User: The target is a DUF4365 domain-containing protein from Actinomycetes: MRVLLYDAHIMQQKPTSSPTGQQKEWFSRTFLVGVAAAAGYPVEIRLNDVNGVDATVHDGGIQTDWQLKGTSAPEFSEDGETLYFDLDVRTYNLFIGDRNASAFLGVVLMPPDPRHWTATSRRSLNLRHGGYWQKITGMPATTNTSSIRIHLPMNQRLSPDEIRAIMTDERKRICA

The starting nanobody, numbered sequentially along its chain, is: EVQLVESGGGLVQAGGSLRLSCVASGIDISDDFMAWYRQPPGNERDWVATILYSSTEYADSVKGRFTVSRDNAKNTLYLQMNSLEPEDTATYYCWDFDDFIWGQGTLVTVSS

Predicted complex (target, then binder):
């Protein structure tokens, strides 16, 4: 498993108080893997995808493609009900187009210090704090040259029920 | 009932100081990832500061002027705001990342 070998080498290094972008990326992926597994779906991690796909969630022959991002300083809409994230235009353009698998953005909120990303007790392992999603495929084209602000409703949580609904909708789209 | 209630806002002249409080009830925020946000009139909620245990971070625009802290015995989060500028005029909200709760907000107006 190429992902495990690369991650094993990285995981031998002690985390710092100022996490690298790679460290944030791997932590963010755990949220999708956890909720997808709890929903009964295996997840394929993509180590070197030039098309911006970090992971693919599988339900037999039905797939959804995901980019996962982490932030410790999120921005919110005026009413506080929408999370904002600035996605690079290259990934956006690849995600909005005609695709076999619909493409999604997941954004995970985390503390700035990786020593606080997990809380471990005798009874549980908590990952801090939560993830949100937005479907990018089907969004309109943009004239932006660098980044585009994606709106992620706070009621679109990365959860097993939400992943199940997403995969059900994708099956309906493909089999219709 | 779970809620966060901000207080301490008001009218202050440029160069002045204010201390905001956010009192939590119905939940214990001692181990929670907490933040202050501010919303200038008609705008989005902008991040100001975060705190988790003793770890703090600040937006560049407030670094060196604002200090976030907490008093776990009082279940209260604070924002000490010094050297206030008219651009600091906003409604200030506390946010709890663990419980996904906003406070009601407290208005700070900085006159020139």
């Amino acid at each position: 498993m190429r992902v495990l070998l690369y991650d094993a080498h990285i995981m031998q290094q002690k985390p710092t108080s100022s996490p690298t972008g790679q460290q944030k990326e791997w932590f963010s992926r755990t949220f999708l893997v956890g909720v997808a597994a709890a929903a009964g779906y295996p997840v394929e991690i993509r180590l070197n995808d030039v098309n911006g796909v970090d992971a693919t969630v599988h339900d037999g022959g039905i797939q959804t493609d995901w980019q996962l991002k982490g932030t410790s300083a999120p921005e919110f809409s005026e009413d506080g009900e929408t999370l904002y994230f600035d996605l690079d235009v290259r990934t956006y353009n690849l995600f909005i187009g005609d695709r076999n698998a619909s493409a999604f953005l997941g954004v995970v909120l985390m503390p700035p210090d990786p020593r606080h990303w997990t809380a471990t007790s005798r009874r549980s392992l908590n990952l801090r704090h939560g993830g949100y999603w937005q479907k990018i495929t089907g969004m309109p084209a943009t004239t932006n040259t660098s980044s585009i602000r994606i709106h992620l409703p706070m009621n679109q949580r990365l959860s097993p029920d939400e992943i199940r609904a997403i995969m059900t909708d994708e099956r309906k789209r493909i089999c219709a | 009932e779970v809620q966060l209630v901000e207080s301490g806002g008001g009218l202050v002249q440029a160069g002045g100081s204010l201390r905001l409080s956010c009192v939590a009830s119905g939940i214990d925020i001692s181990d929670d990832f907490m933040a202050w946000y501010r919303q200038p009139p008609g705008n989005e909620r902008d991040w100001v500061a975060t705190i988790l245990y003793s770890s703090t971070e600040y937006a560049d625009s407030v670094k060196g002027r604002f200090t976030v802290s907490r008093d776990n015995a009082k279940n209260t989060l604070y924002l000490q705001m010094n050297s206030l500028e008219p651009e600091d005029t906003a409604t200030y909200y506390c946010w709890d990342f663990d419980d996904f709760i906003w406070g009601q907000g407290t208005l700070v107006t900085v006159s020139s």

Model: All structures and binding outcomes here are computed predictions, not laboratory measurements.

User: What does L52E do in the nanobody's CDR2?

Model: Predicted binding is reduced. L52 lies against the target's P111 and H116, whereas the glutamate mutant has no reliable docked structure. Trading a hydrophobic contact for a charge may be costly, but there are no new contacts to check this against. The starting design remains the parent sequence.

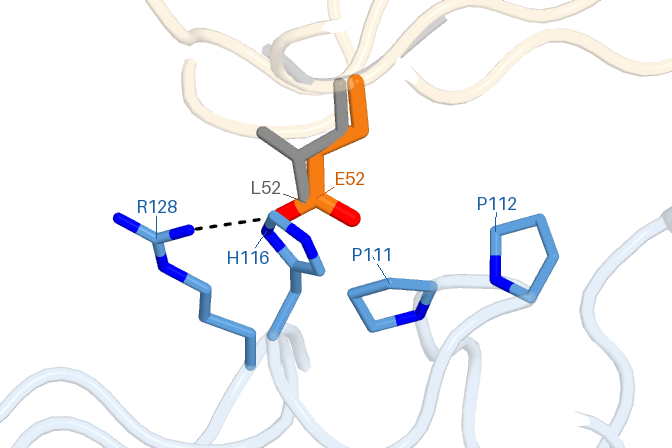
L52E is shown near target P111, P112, H116 and R128, with the old side chain gray, the new one orange and target residues blue. Here and below, any dashes link polar atoms that lie close in one sampled model; the description keeps to bonds found in a majority of the models.

User: What about F33W+L52E, which also changes CDR1?

Model: This mutant ranks higher and becomes the parent sequence. W33 retains the phenylalanine's contacts with target M110, P111, P112 and H129, and also reaches S72 and L109. E52 rests against P111 and hydrogen-bonds to H116, while the binder's F97 loses touch with H129. Since L52E alone ranks lower, the broader ring of W33 probably makes the difference, perhaps by anchoring the pose so that E52 can find a partner.

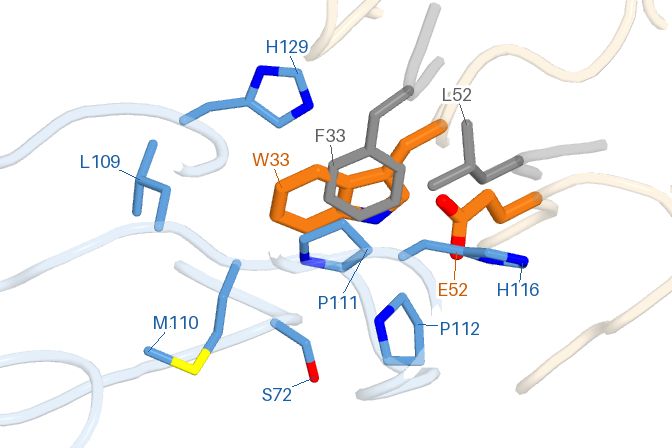
F33W+L52E is shown with target S72, L109, M110, P111, P112, H116 and H129.

User: How does F97H in CDR3 fare?

Model: It is expected to be a much weaker binder and is not kept. F97 sits against target P74 and L109, and with histidine the nanobody no longer docks convincingly. A smaller, more polar ring is probably a poor match for those nonpolar side chains.

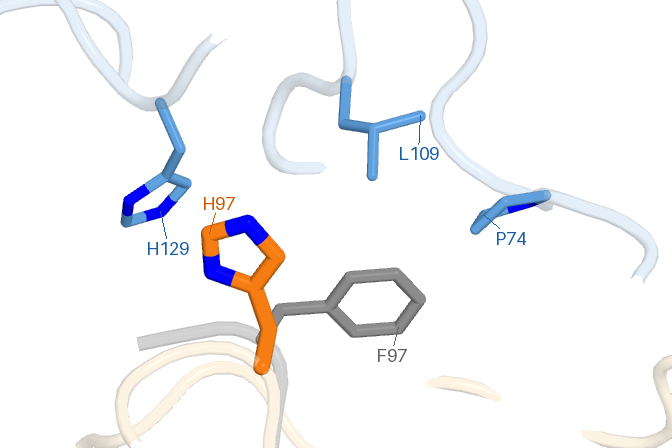
F97H is shown with target P74, L109 and H129.

User: And E57Y, in CDR2?

Model: Predicted binding is greatly improved, so Y57 joins the parent sequence. Both residues touch target P112, and the binder's W95 gains a contact with F76. The partner at position 57 is the same, so the gain may lie in the quality of the contact: aromatic faces stack well on proline rings, which offer a carboxylate little.

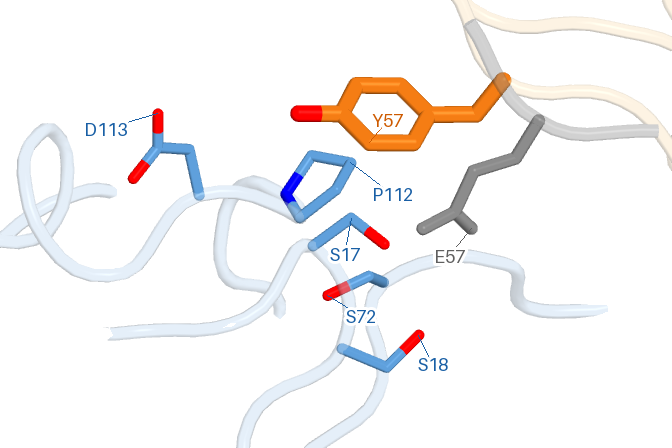
E57Y is shown with target S17, S18, S72, P112 and D113.

User: What happens with Y57P?

Model: The mutant ranks lower, and tyrosine stays. Proline only grazes target P112, so it probably gives up much of the surface that the aromatic ring covers.

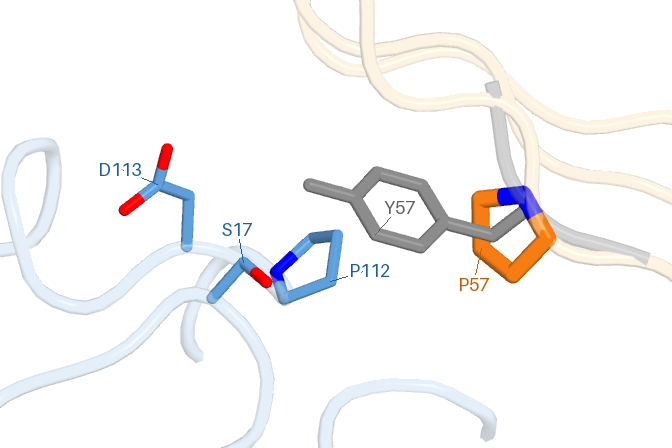
Y57P is shown with target S17, P112 and D113.

User: What does reversing a charge with E52K do?

Model: Predicted binding is sharply reduced, and the change is dropped. In the current parent sequence, E52 touches target P111, hydrogen-bonds to H116 and forms a salt bridge with R128. Lysine yields no dependable pose, plausibly because it replaces attraction to R128 with repulsion.

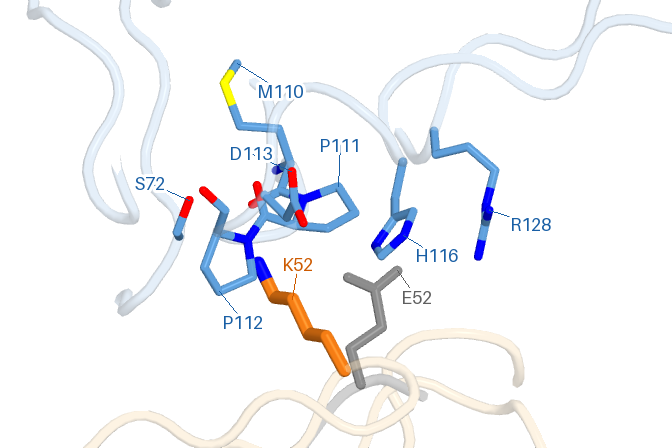
E52K, laid onto the parent sequence's pose, is shown with target residues including P111, H116 and R128.

User: How about F97R?

Model: This mutant ranks far lower, so F97 stays. The phenylalanine's contacts with target P74 and L109 give way to an uncertain docking. As with histidine, the likely problem is a polar group, here a charged one, on a hydrophobic patch.

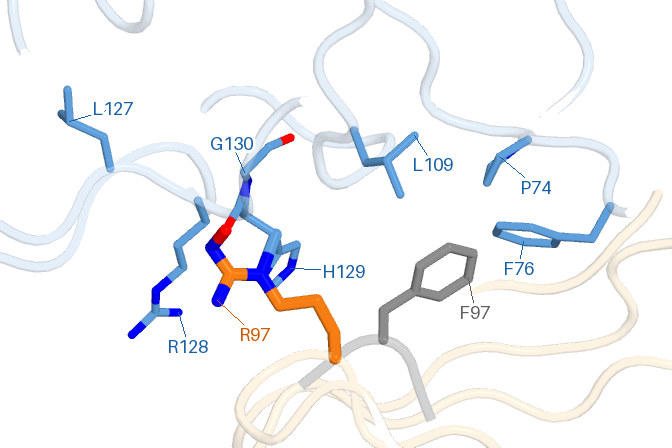
F97R is shown with target residues including P74, F76, L109 and H129.

User: What if the parent sequence takes W33F?

Model: A much weaker binder is expected, and W33 is retained. F33 touches target P111, H116, R128 and H129 but gives up S72, L109, M110 and P112. Elsewhere, the binder's F100 loses M154, while F97 regains H129, Y53 hydrogen-bonds to R128 and R45 to the D79 backbone. Those gains evidently fail to compensate. This change isolates position 33 and supports the value of tryptophan, at least alongside E52.

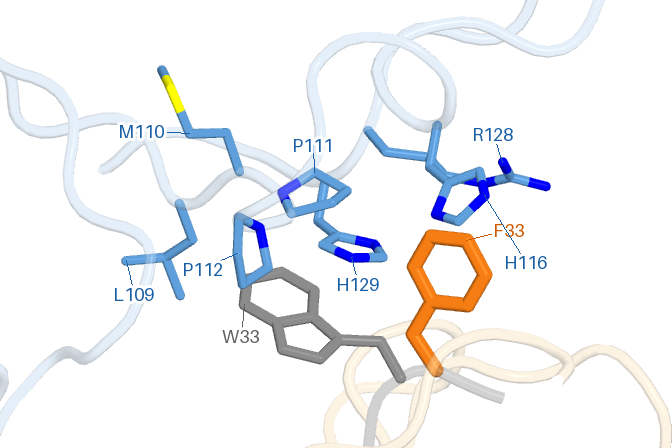
W33F is shown with target L109, M110, P111, P112, H116, R128 and H129.

User: What is the effect of Y53R in CDR2?

Model: Predicted binding is improved, and R53 is carried forward. Arginine lies against target H116, as tyrosine does, but also brings a positive charge close to R128, which would normally be unfavorable. The binder's acidic E52 may soften that repulsion, though the contacts do not explain the gain.

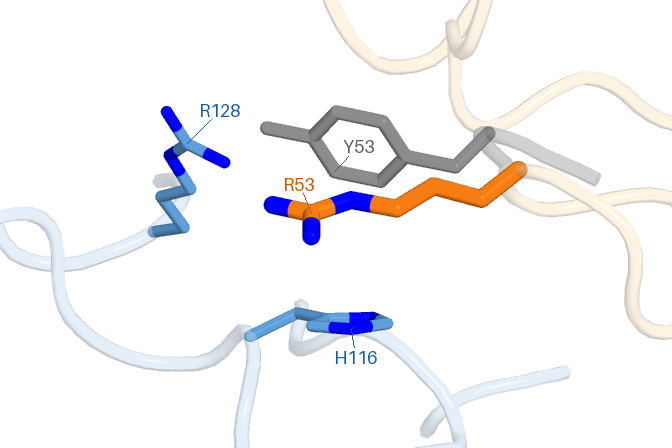
Y53R is shown with target H116 and R128.

User: And Y57N?

Model: It ranks far lower and is set aside. Where tyrosine covers target P112, asparagine makes no consistent contact, and a hydrogen bond from the binder's D98 to H129 also disappears. This short, polar side chain seems unable to replace the ring.

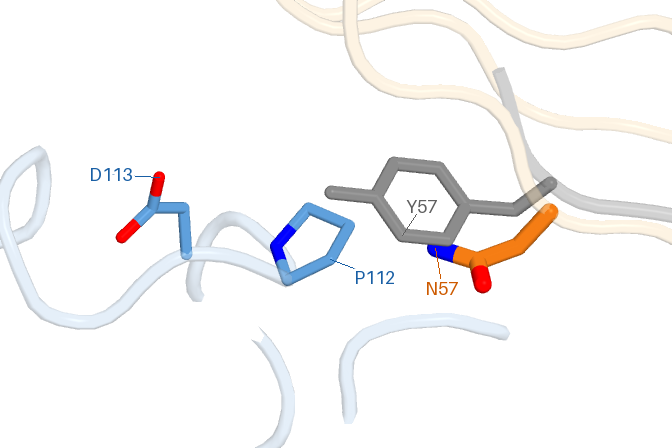
Y57N is shown with target P112 and D113.

User: How does Y57V compare with the parent sequence?

Model: Predicted binding is greatly reduced, so Y57 remains. Valine still touches target P112, but the binder loses contacts elsewhere: R45 with D79, F100 with L109, and a backbone hydrogen bond between W47 and E75. A small hydrophobic contact may be too little to keep the nanobody seated as before.

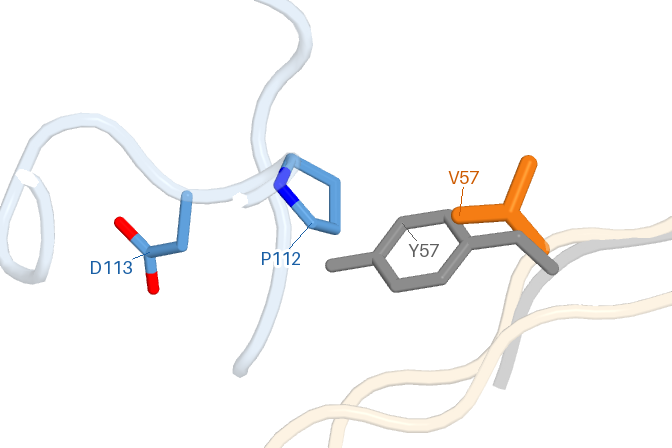
Y57V is shown with target P112 and D113.

User: What does F100L do in CDR3?

Model: The mutant is expected to be a stronger binder and becomes the parent sequence. F100 rests on target L109, Y132 and M154, whereas leucine merely brushes Y132 and R157. The hydrogen bonds from binder W47 to E75 and from D98 to H129 are lost too. These losses do not account for an improvement, so the reason is unclear.

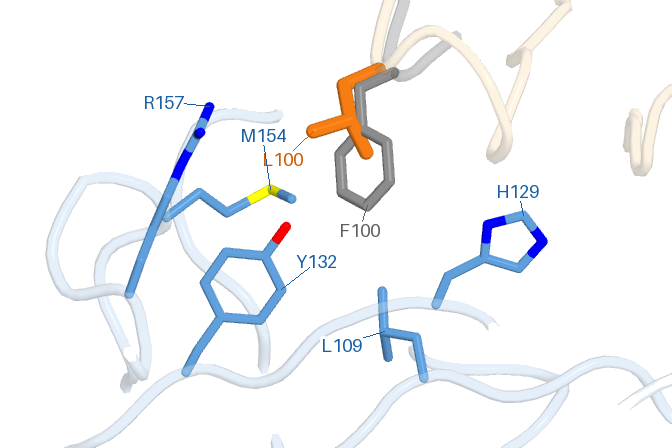
F100L is shown with target L109, H129, Y132, M154 and R157.

User: What about Y57L?

Model: It ranks lower and is not adopted. Leucine keeps the contact with target P112, and the binder's T50 now touches that proline as well. Even so, a branched aliphatic side chain appears to suit this spot less well than a flat ring.

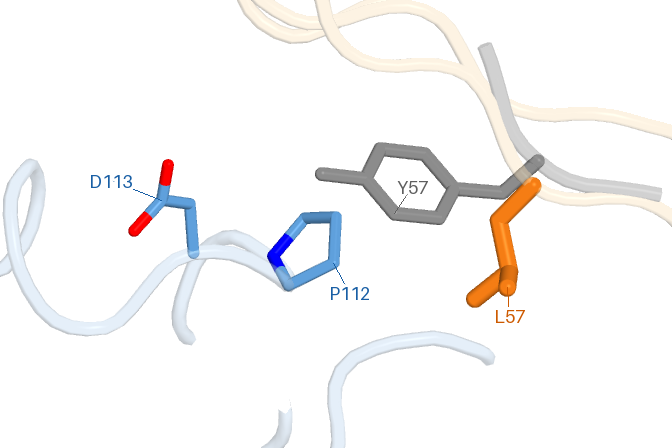
Y57L is shown with target P112 and D113.

User: How does D98R in CDR3 turn out?

Model: Predicted binding is reduced, and the parent sequence keeps D98. The aspartate forms a salt bridge with target R128, while arginine lies against H129 instead. The binder's W47 recovers its backbone hydrogen bond to E75, but losing the charge pair probably matters more.

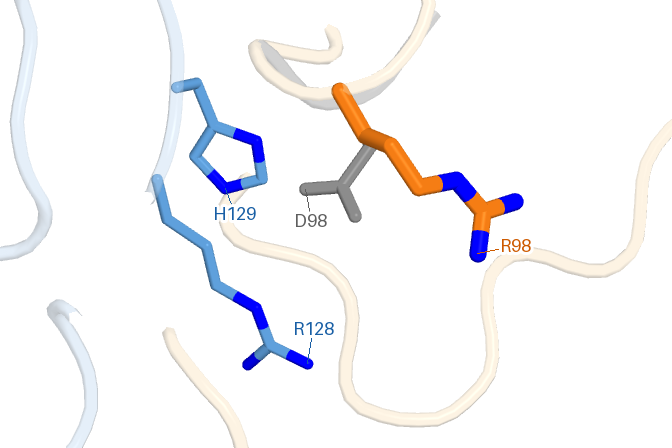
D98R is shown with target R128 and H129.

User: And Y57R?

Model: This is expected to be a weaker binder, so tyrosine stays. Arginine also reaches target P112, and the bond between binder W47 and E75 returns. The contacts alone do not explain the drop, though a flexible, charged chain may cover proline less well than a rigid ring.

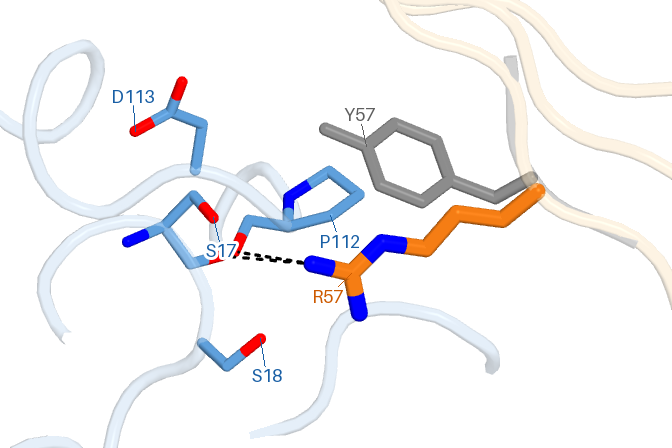
Y57R is shown with target S17, S18, P112 and D113.

User: What happens with F97L?

Model: The mutant ranks far lower and is discarded. Leucine touches target P74 and F76 rather than P74 and L109, and the nanobody shifts. Binder W33 gains P74, W95 gains G80 and D98 hydrogen-bonds to H129, but the framework loses the hydrogen bonds from Q39 to the E78 backbone and from R45 to the F76 backbone. Hydrophobicity alone seems insufficient here, and the shape of the phenyl ring probably helps set the pose.

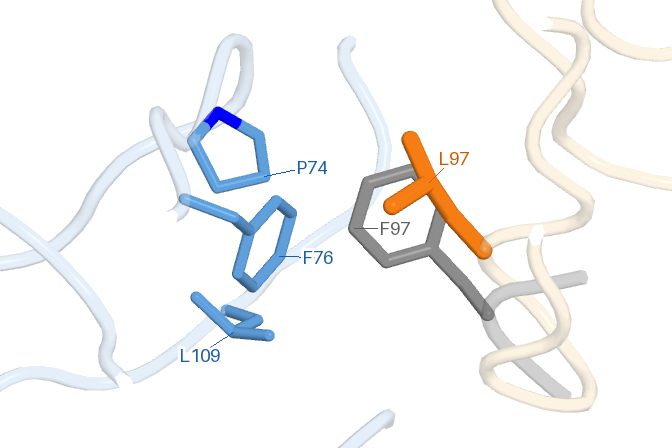
F97L is shown with target P74, F76 and L109.

User: What does E52S do?

Model: Predicted binding is strongly reduced, and E52 is kept. Serine still hydrogen-bonds to target H116 but loses the P111 contact and the salt bridge with R128, while the binder's T50 picks up P112. This suggests that glutamate's reach and charge matter beyond the hydrogen bond.

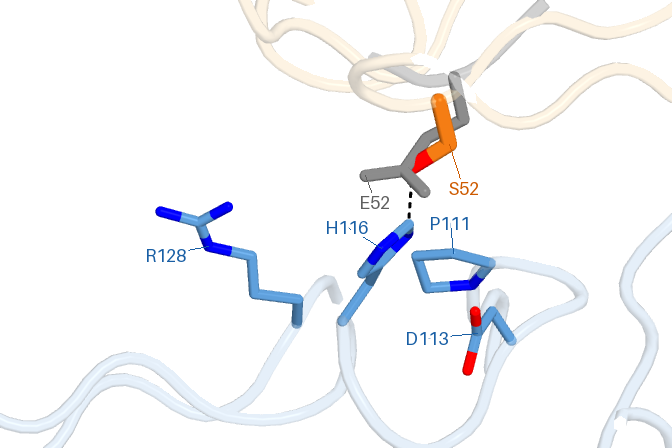
E52S is shown with target P111, D113, H116 and R128.

User: Which design ranks highest overall?

Model: The one carrying F33W+L52E+Y53R+E57Y+F100L, which ranks far above the start and has a confidently predicted interface: EVQLVESGGGLVQAGGSLRLSCVASGIDISDDWMAWYRQPPGNERDWVATIERSSTYYADSVKGRFTVSRDNAKNTLYLQMNSLEPEDTATYYCWDFDDLIWGQGTLVTVSS

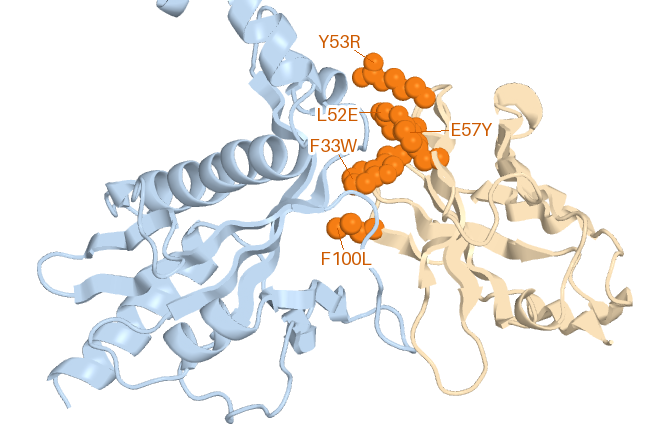
The whole final complex is shown with the target pale blue, the binder pale orange and the side chains that differ from the start as orange spheres.

User: What does this target want from a binder?

Model: The predictions favor aromatic side chains on its proline-rich, nonpolar surfaces: W33 across target L109 to P112, Y57 on P112, and F97 on P74 and L109. Every replacement tried for these residues ranks lower, including aliphatic ones at 57 and 97.

Near target R128, they favor acidic side chains at binder positions 52 and 98, although E52 fares well only in the company of W33. R53, which hydrogen-bonds to target H116 in the final model, is preferred over tyrosine despite its charge, and L100 over phenylalanine despite its lighter contact. Neither preference has a clear explanation.

The remaining interface comes largely from the nanobody framework. Y37, Q39, R45 and W102 hydrogen-bond to the backbone of the target's P74 to G80 loop, W47 rests on A73, E44 pairs with R149, and W95 in CDR3 covers F76 and M154. No mutant tests these positions, so their importance is inferred from contacts alone.

The predictions argue against shrinking W33, giving up the rings of Y57 or F97, shortening E52 to serine, or placing a positive charge at 52 or 98.